Mutating a minibinder against azo3464

The target is the bacterial UPF0235 protein azo3464.

Target sequence: MADWVREAADGSLTLTLHIQPGARQTGFAGLHGEAMKIRLAAPPVDGKANAALCAFLADFCEVPKSAVTLVSGETSRAKRVRVETKTPGLAGRLRALG

Starting minibinder: DIYEDDGYLYEKFEYDGYTVLYGFNKEPPFLVVKADDGWYFLVADEDTGEVNVWYASEFDGLENTDWEYVDQSDVEDLIDLYKRVMDYVQ

Predicted complex (target, then binder):
């Protein structure tokens, strides 16, 4: 079972993602190897795609946008994102998507 | 001529009366089109092949422009243009 969701000691989550911008609708699209694929309704321009990704995750996770940080992959489809949260059970909800 | 914008390279040319910027150095390739009412960003969905379109009243470079999604039914002529241009440049 691919584990694209990692819980850190400080309670934050780190997500391993495969990003496809230029799509019609933003949403989770199932596992892509060891990553979760996310399709983004944003132009495939790095800054626009990264902003759309962080906004989508903040909304899904019900956290402020400032709680979502791109850890790696600023110019890559393969990205890691950190989510600072105190919501119990969020990791389980995310894992249930894939 | 080849232009550079935020690490993206594009060719600028006229096609069917439109000014077209063809972005070719990164995947997926895209078009930016100057129309009478503003600027349009066009790109094909890699999974479905559907052409998706964004609009801006002003173009201030790829990263600085505030692109807003456009319903495909409102821009069928531009989607047809995208397909013809992609056949032309390939």

All structures and binding effects here were computed rather than measured, so they may be mistaken.

Trial 1 changed V to S at position 43 and N to Y at position 64, and the calculation disfavored it. The binder's V43, on a strand, had rested against target P44, while its loop residue N64 only grazed target K48. The variant had no reliable pose. Putting polar serine against a proline ring may have hurt, but the two mutations were not separated.

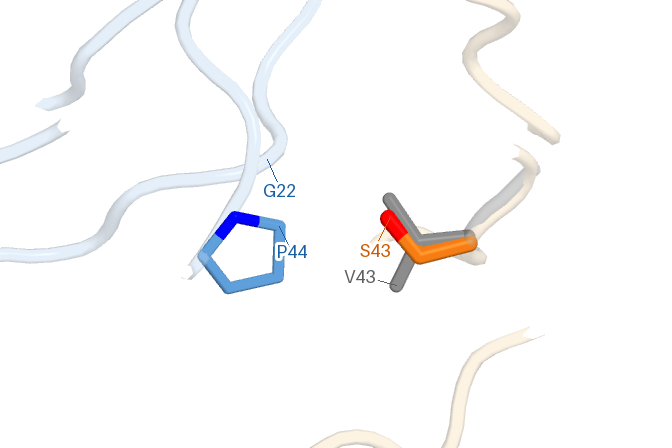
V to S at position 43 near target G22 and P44, overlaid on the earlier pose, with the old side chain gray, the new one orange and target residues blue. Each close-up shows one of several predicted models, with close polar atoms joined by dashes; the text follows the consensus of the predictions, so the two can differ.

Trial 2 changed V to A at position 70, and predicted affinity fell. This binder loop residue had no steady target contact, yet the variant could not be placed confidently. The contacts don't explain that.

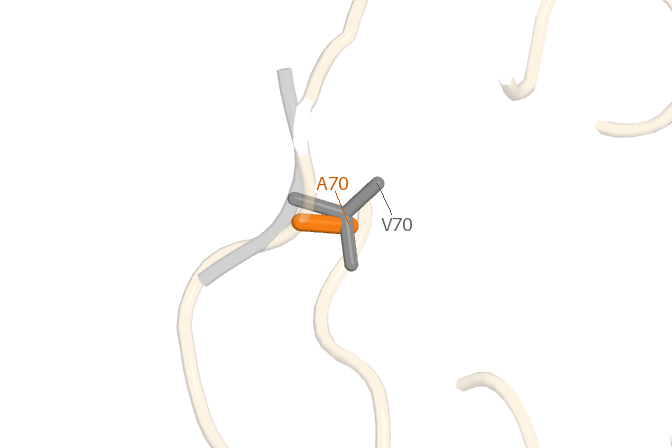
V to A at position 70, with no target residue close enough to draw.

Trial 3, F to I at position 41, improved predicted binding and became the baseline. On this binder strand, phenylalanine had covered target P43, P44 and V45, whereas isoleucine touched only P44. However, binder P28 now reached target P21, binder F30 met target P44, and binder E46 gained a salt bridge to target K37, though binder N52 left target R24. The smaller side chain may have let its neighbors settle closer.

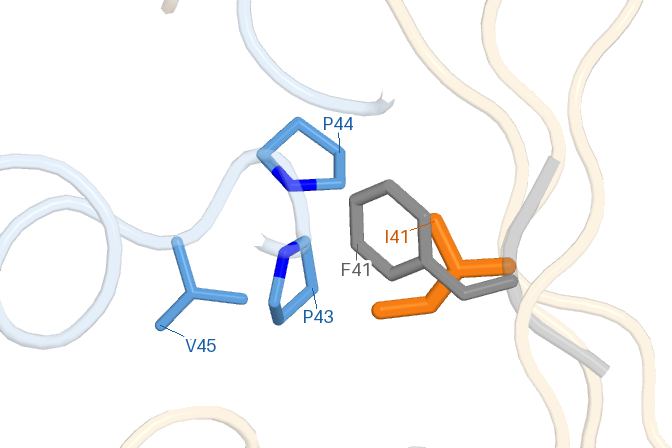
F to I at position 41 beside target P43, P44 and V45, with the old binder overlaid on the new pose.

Trial 4, E to R at position 63, was predicted to be harmful. The binder's loop glutamate had lain against target V45 and hydrogen bonded to the backbone of target D46 and G47, while its own backbone bonded to target K48. Arginine kept only the V45 contact. Accepting backbone hydrogen bonds apparently mattered more than escaping the like charge of D46.

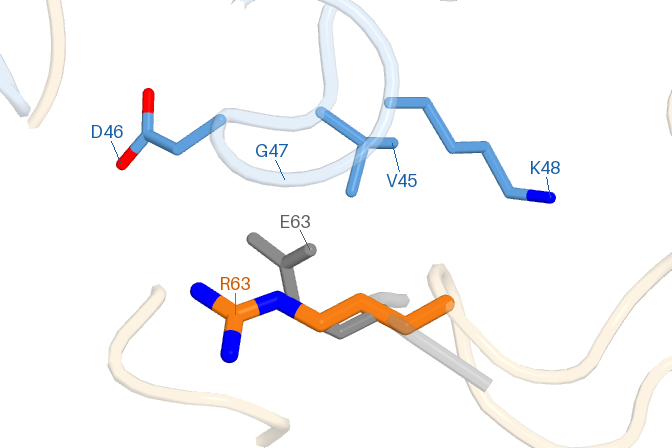
E to R at position 63 beside target V45, D46, G47 and K48.

Trial 5 combined E to Q at position 27, F to Y at position 30 and E to I at position 46. Predicted binding was reduced. The binder's loop residue E46 had formed salt bridges with target K37 and R77 and a hydrogen bond with target H18. Isoleucine can do neither and simply leaned on target Q20, making it the likeliest cause. Binder Y30 also hardly reached target P44, while binder Q27 traded packing on target R77 for a backbone hydrogen bond.

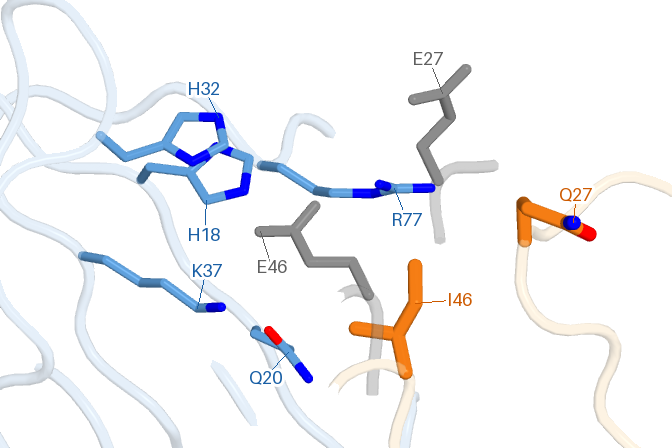
E to I at position 46 and E to Q at position 27, with target H18, Q20, K37 and R77.

In trial 6, with E to Y at position 46 and W to L at position 67, predicted affinity fell. Binder L67 kept tryptophan's contacts with target P43 and K48, but binder Y46 lost both salt bridges and only brushed target Q20. This again suggested that the basic patch suits an acid.

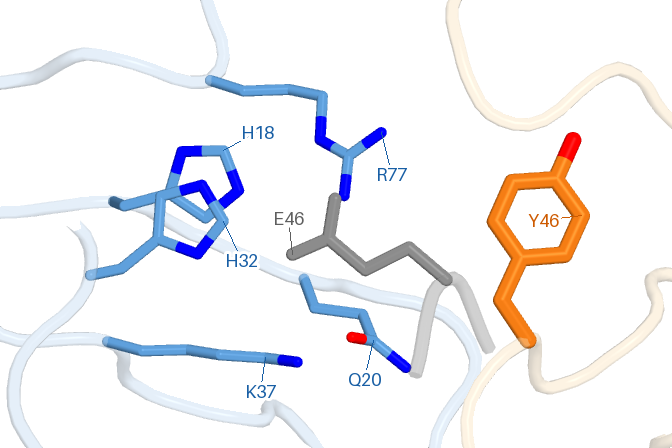
E to Y at position 46 near target H18, Q20, K37 and R77.

Trial 7, E to D at position 27 with D to G at position 45, was strongly disfavored by the calculation. Binder D27 gained a salt bridge to target R77, but glycine removed binder D45's bridge to target R39 and its packing on target Q20. Binder E46 lost target K37 too. Glycine may have loosened the strand leading into that acidic loop.

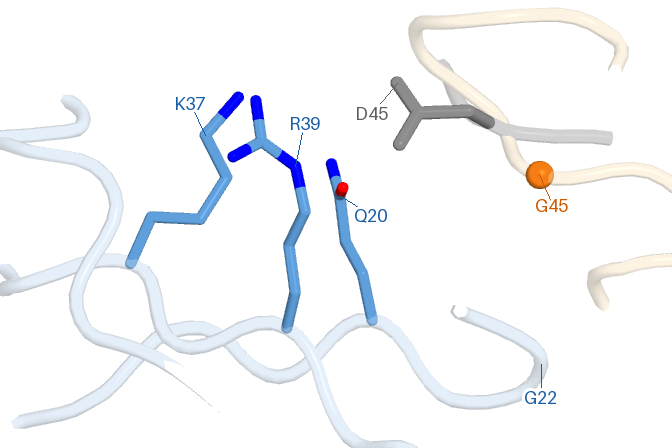
D to G at position 45 near target Q20, G22, K37 and R39.

Trial 8 changed E to R at position 27 and N to A at position 52, which reduced predicted binding. Binder R27 still lay against target R77, now positive against positive. On a binder strand, alanine barely reached target G22, where N52 had packed. Either could have outweighed a new salt bridge between binder E50 and target R24.

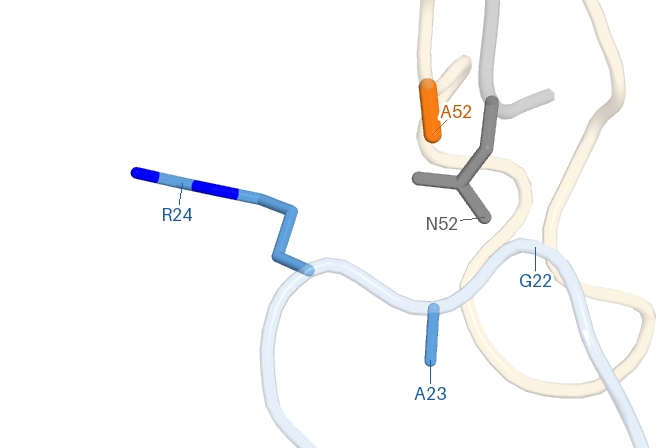
N to A at position 52 near target G22, A23 and R24.

Trial 9 made E to D at position 4 and D to E at position 71. Predicted affinity rose, and both were carried forward. Binder position 4 had no steady target contact either way, but the loop residue E71 formed a salt bridge with target R24 that aspartate had not. Its extra methylene probably supplied the reach, although it was not tested alone.

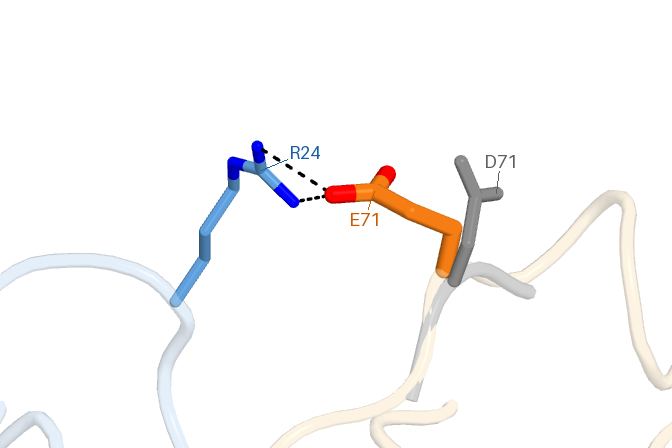
D to E at position 71 beside target R24.

Trial 10, Y to L at position 88, left predicted binding essentially unchanged. Neither residue on this binder helix engaged the target, and the baseline kept tyrosine.

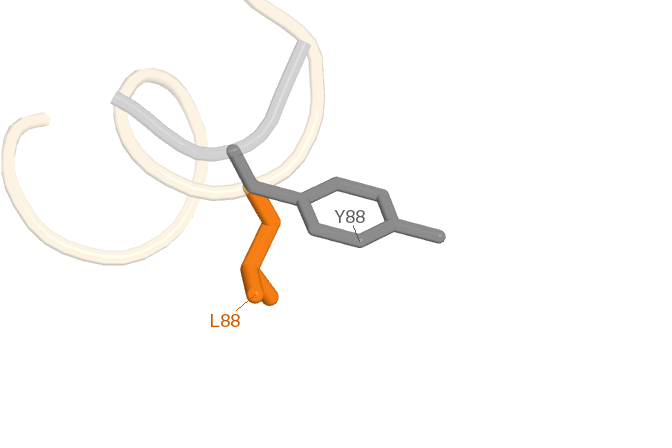
Y to L at position 88, with no target residue in range.

With E to S at position 63 and Y to L at position 69, trial 11 sharply reduced predicted binding. Binder L69 still rested on target R24, as tyrosine had. Binder S63, however, only skimmed target V45 and K48 and lost the hydrogen bonds to the D46 and G47 backbone. Serine was probably too short to stand in for glutamate.

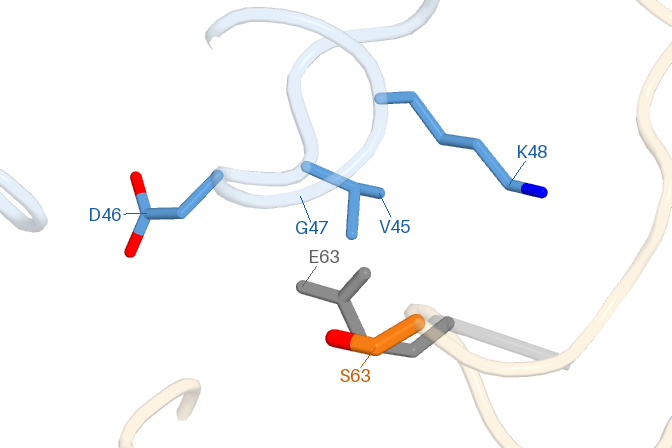
E to S at position 63 near target V45, D46, G47 and K48.

Trial 12 combined D to W at position 47, T to Y at position 65 and Y to D at position 69, and was predicted to be very harmful. In the binder's loops, D47 had paired with target K37 and R39, T65 had bonded through its backbone to target K48, and Y69 had packed on target R24. No dependable pose emerged. Replacing a charge-paired acid with a bulky neutral ring is one plausible cause.

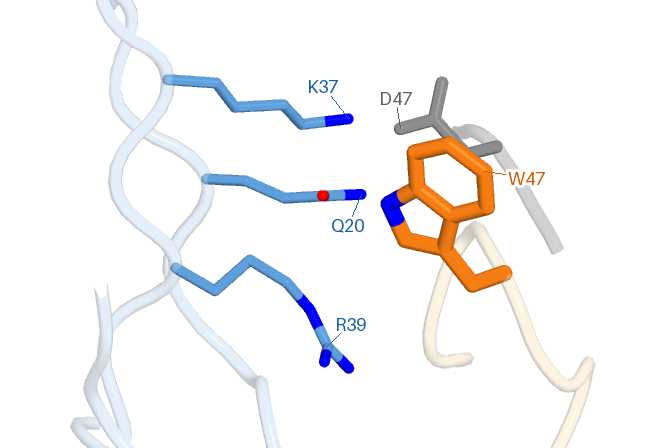
D to W at position 47 near target Q20, K37 and R39.

In trial 13, K to L at position 26 and E to D at position 63 made predicted affinity fall steeply. Leucine could not replace binder K26's salt bridge to target D46. Aspartate kept binder E63's charge but may have lacked the length to reach the target backbone. With no trustworthy pose, both explanations remained tentative.

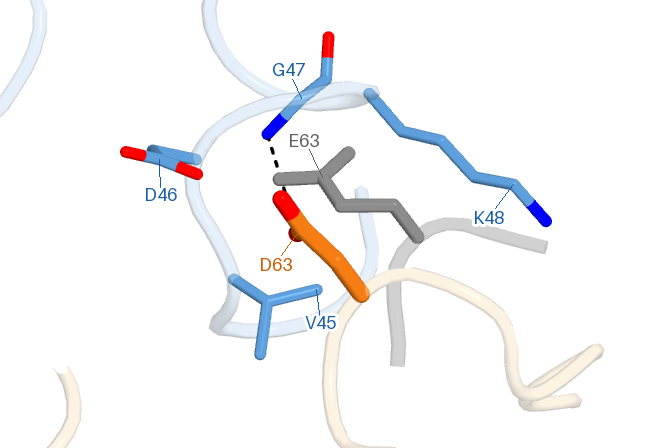
E to D at position 63 near target V45, D46, G47 and K48.

Trial 14 changed F to K at position 30, D to E at position 47 and W to V at position 54, and the calculation disfavored it. The binder's strand residue W54 had covered target G22, A41, A42 and P43 and hydrogen bonded to the G22 backbone, which small valine is ill suited to do. Binder F30's packing on target P44 and binder D47's salt bridges also vanished. The pose changed, with none of the new residues steadily touching the target.

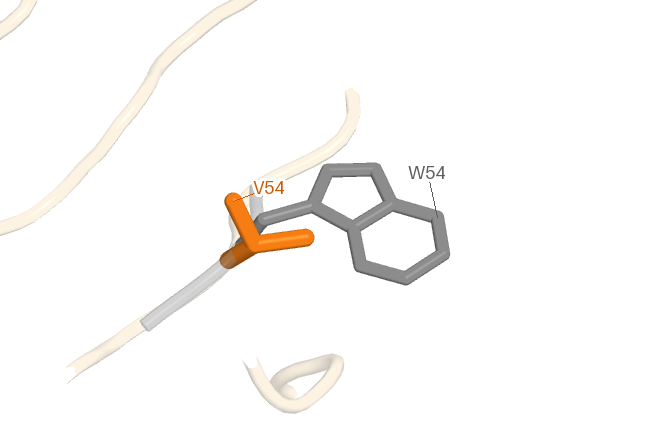
W to V at position 54, with the old binder overlaid on the new pose and no target residue in range.

Trial 15, V to A at position 70 plus Q to H at position 72, was favored by the calculation and became the baseline. Neither binder position held a target contact before or after. They flank binder E71 and might influence its placement, but that is a guess. The same alanine had been disfavored alone in trial 2, so its effect may depend on context.

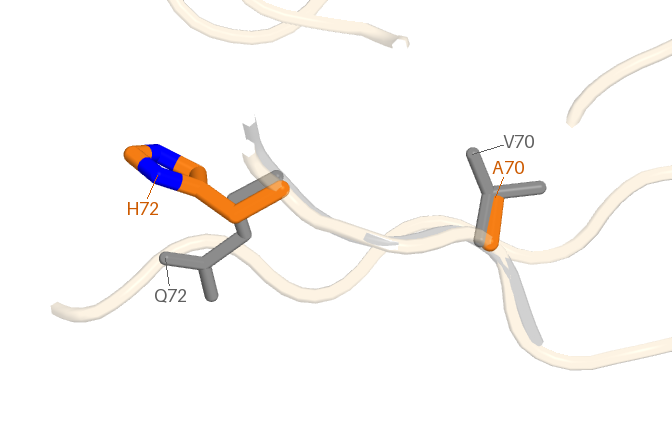
V to A at position 70 and Q to H at position 72, with no target residue close enough to draw.

Trial 16 brought together I to V at position 41, D to M at position 45 and E to R at position 63. Predicted binding was greatly reduced. The binder's I41 contact with target P44, D45 bridge to target R39 and E63 hydrogen bonds were all at stake, and no convincing pose resulted. Only the arginine had already been disfavored alone.

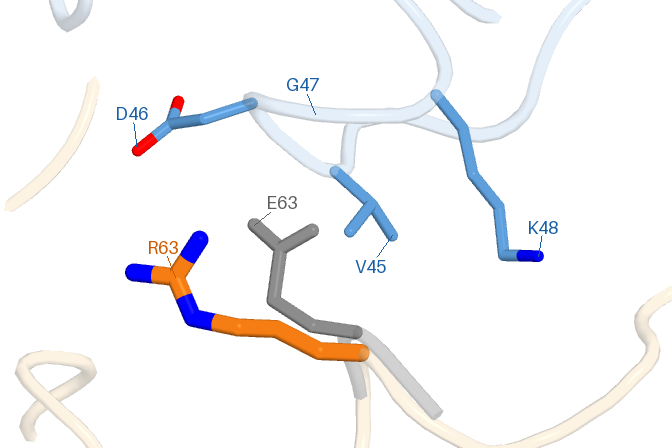
E to R at position 63 near target V45, D46, G47 and K48.

For trial 17, L to V at position 62 and Y to T at position 69, predicted affinity fell sharply. Binder L62 had packed on target V45, which valine scarcely reached, and threonine lost binder Y69's contact with target R24. Both loop positions seemed to need longer side chains.

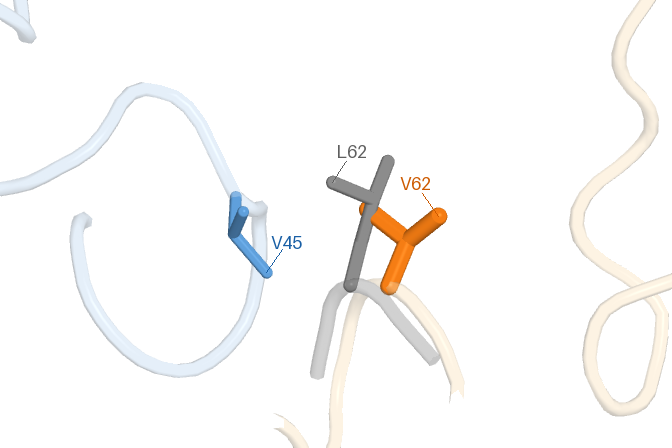
L to V at position 62 beside target V45.

Trial 18 changed D to G at position 1, G to I at position 23 and P to E at position 29. It was predicted to be helpful, and all three were kept. None of these binder positions steadily touched the target, and binder E63 even lost its backbone bond to target K48. Isoleucine suits a strand better than glycine and may have steadied the fold, but the contacts don't account for the gain.

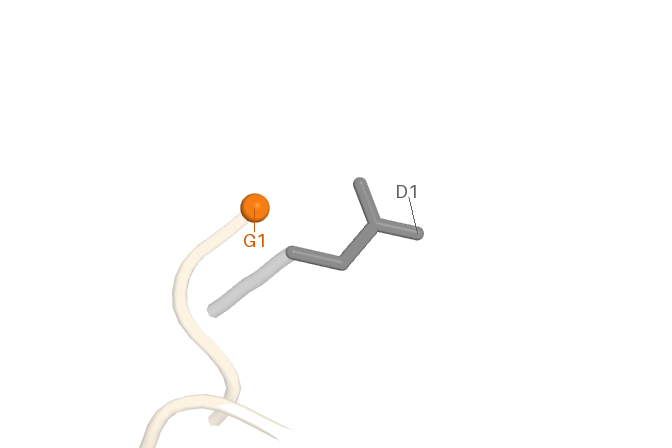
D to G at position 1, with no target residue in range.

That last design was the best overall, with a confidently modelled interface and far better predicted binding than the start. It carried the mutations from trials 3, 9, 15 and 18.

Final minibinder: GIYDDDGYLYEKFEYDGYTVLYIFNKEPEFLVVKADDGWYILVADEDTGEVNVWYASEFDGLENTDWEYAEHSDVEDLIDLYKRVMDYVQ

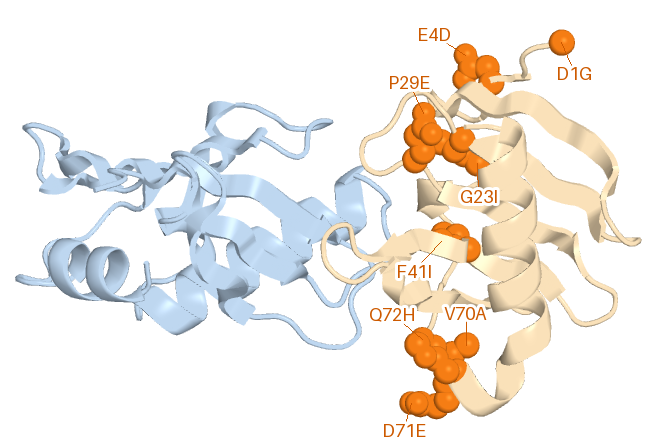
The final complex, with the target pale blue, the binder pale orange and side chains that differ from the start as orange spheres.

The predictions favor a binder that meets this target's basic patch with acids: binder D45, E46 and D47 against target K37, R39 and R77, and binder E71 against target R24, where binder Y69 also packs. Along the target's A41 to V45 loop they favor nonpolar cover from binder Y8, F30, I41, V43, W54, L62 and W67, with isoleucine preferred over phenylalanine at 41. Just beyond that loop, they favor binder K26 pairing with target D46 and a full-length glutamate at binder position 63 bonding to the D46 and G47 backbone.

They argue against neutralizing the binder's acids at 45 to 47, replacing its E63, or shrinking its side chains at 54, 62 and 69. Most of these changes came in combinations, so the single-mutation evidence at positions 41 and 63 is the firmest.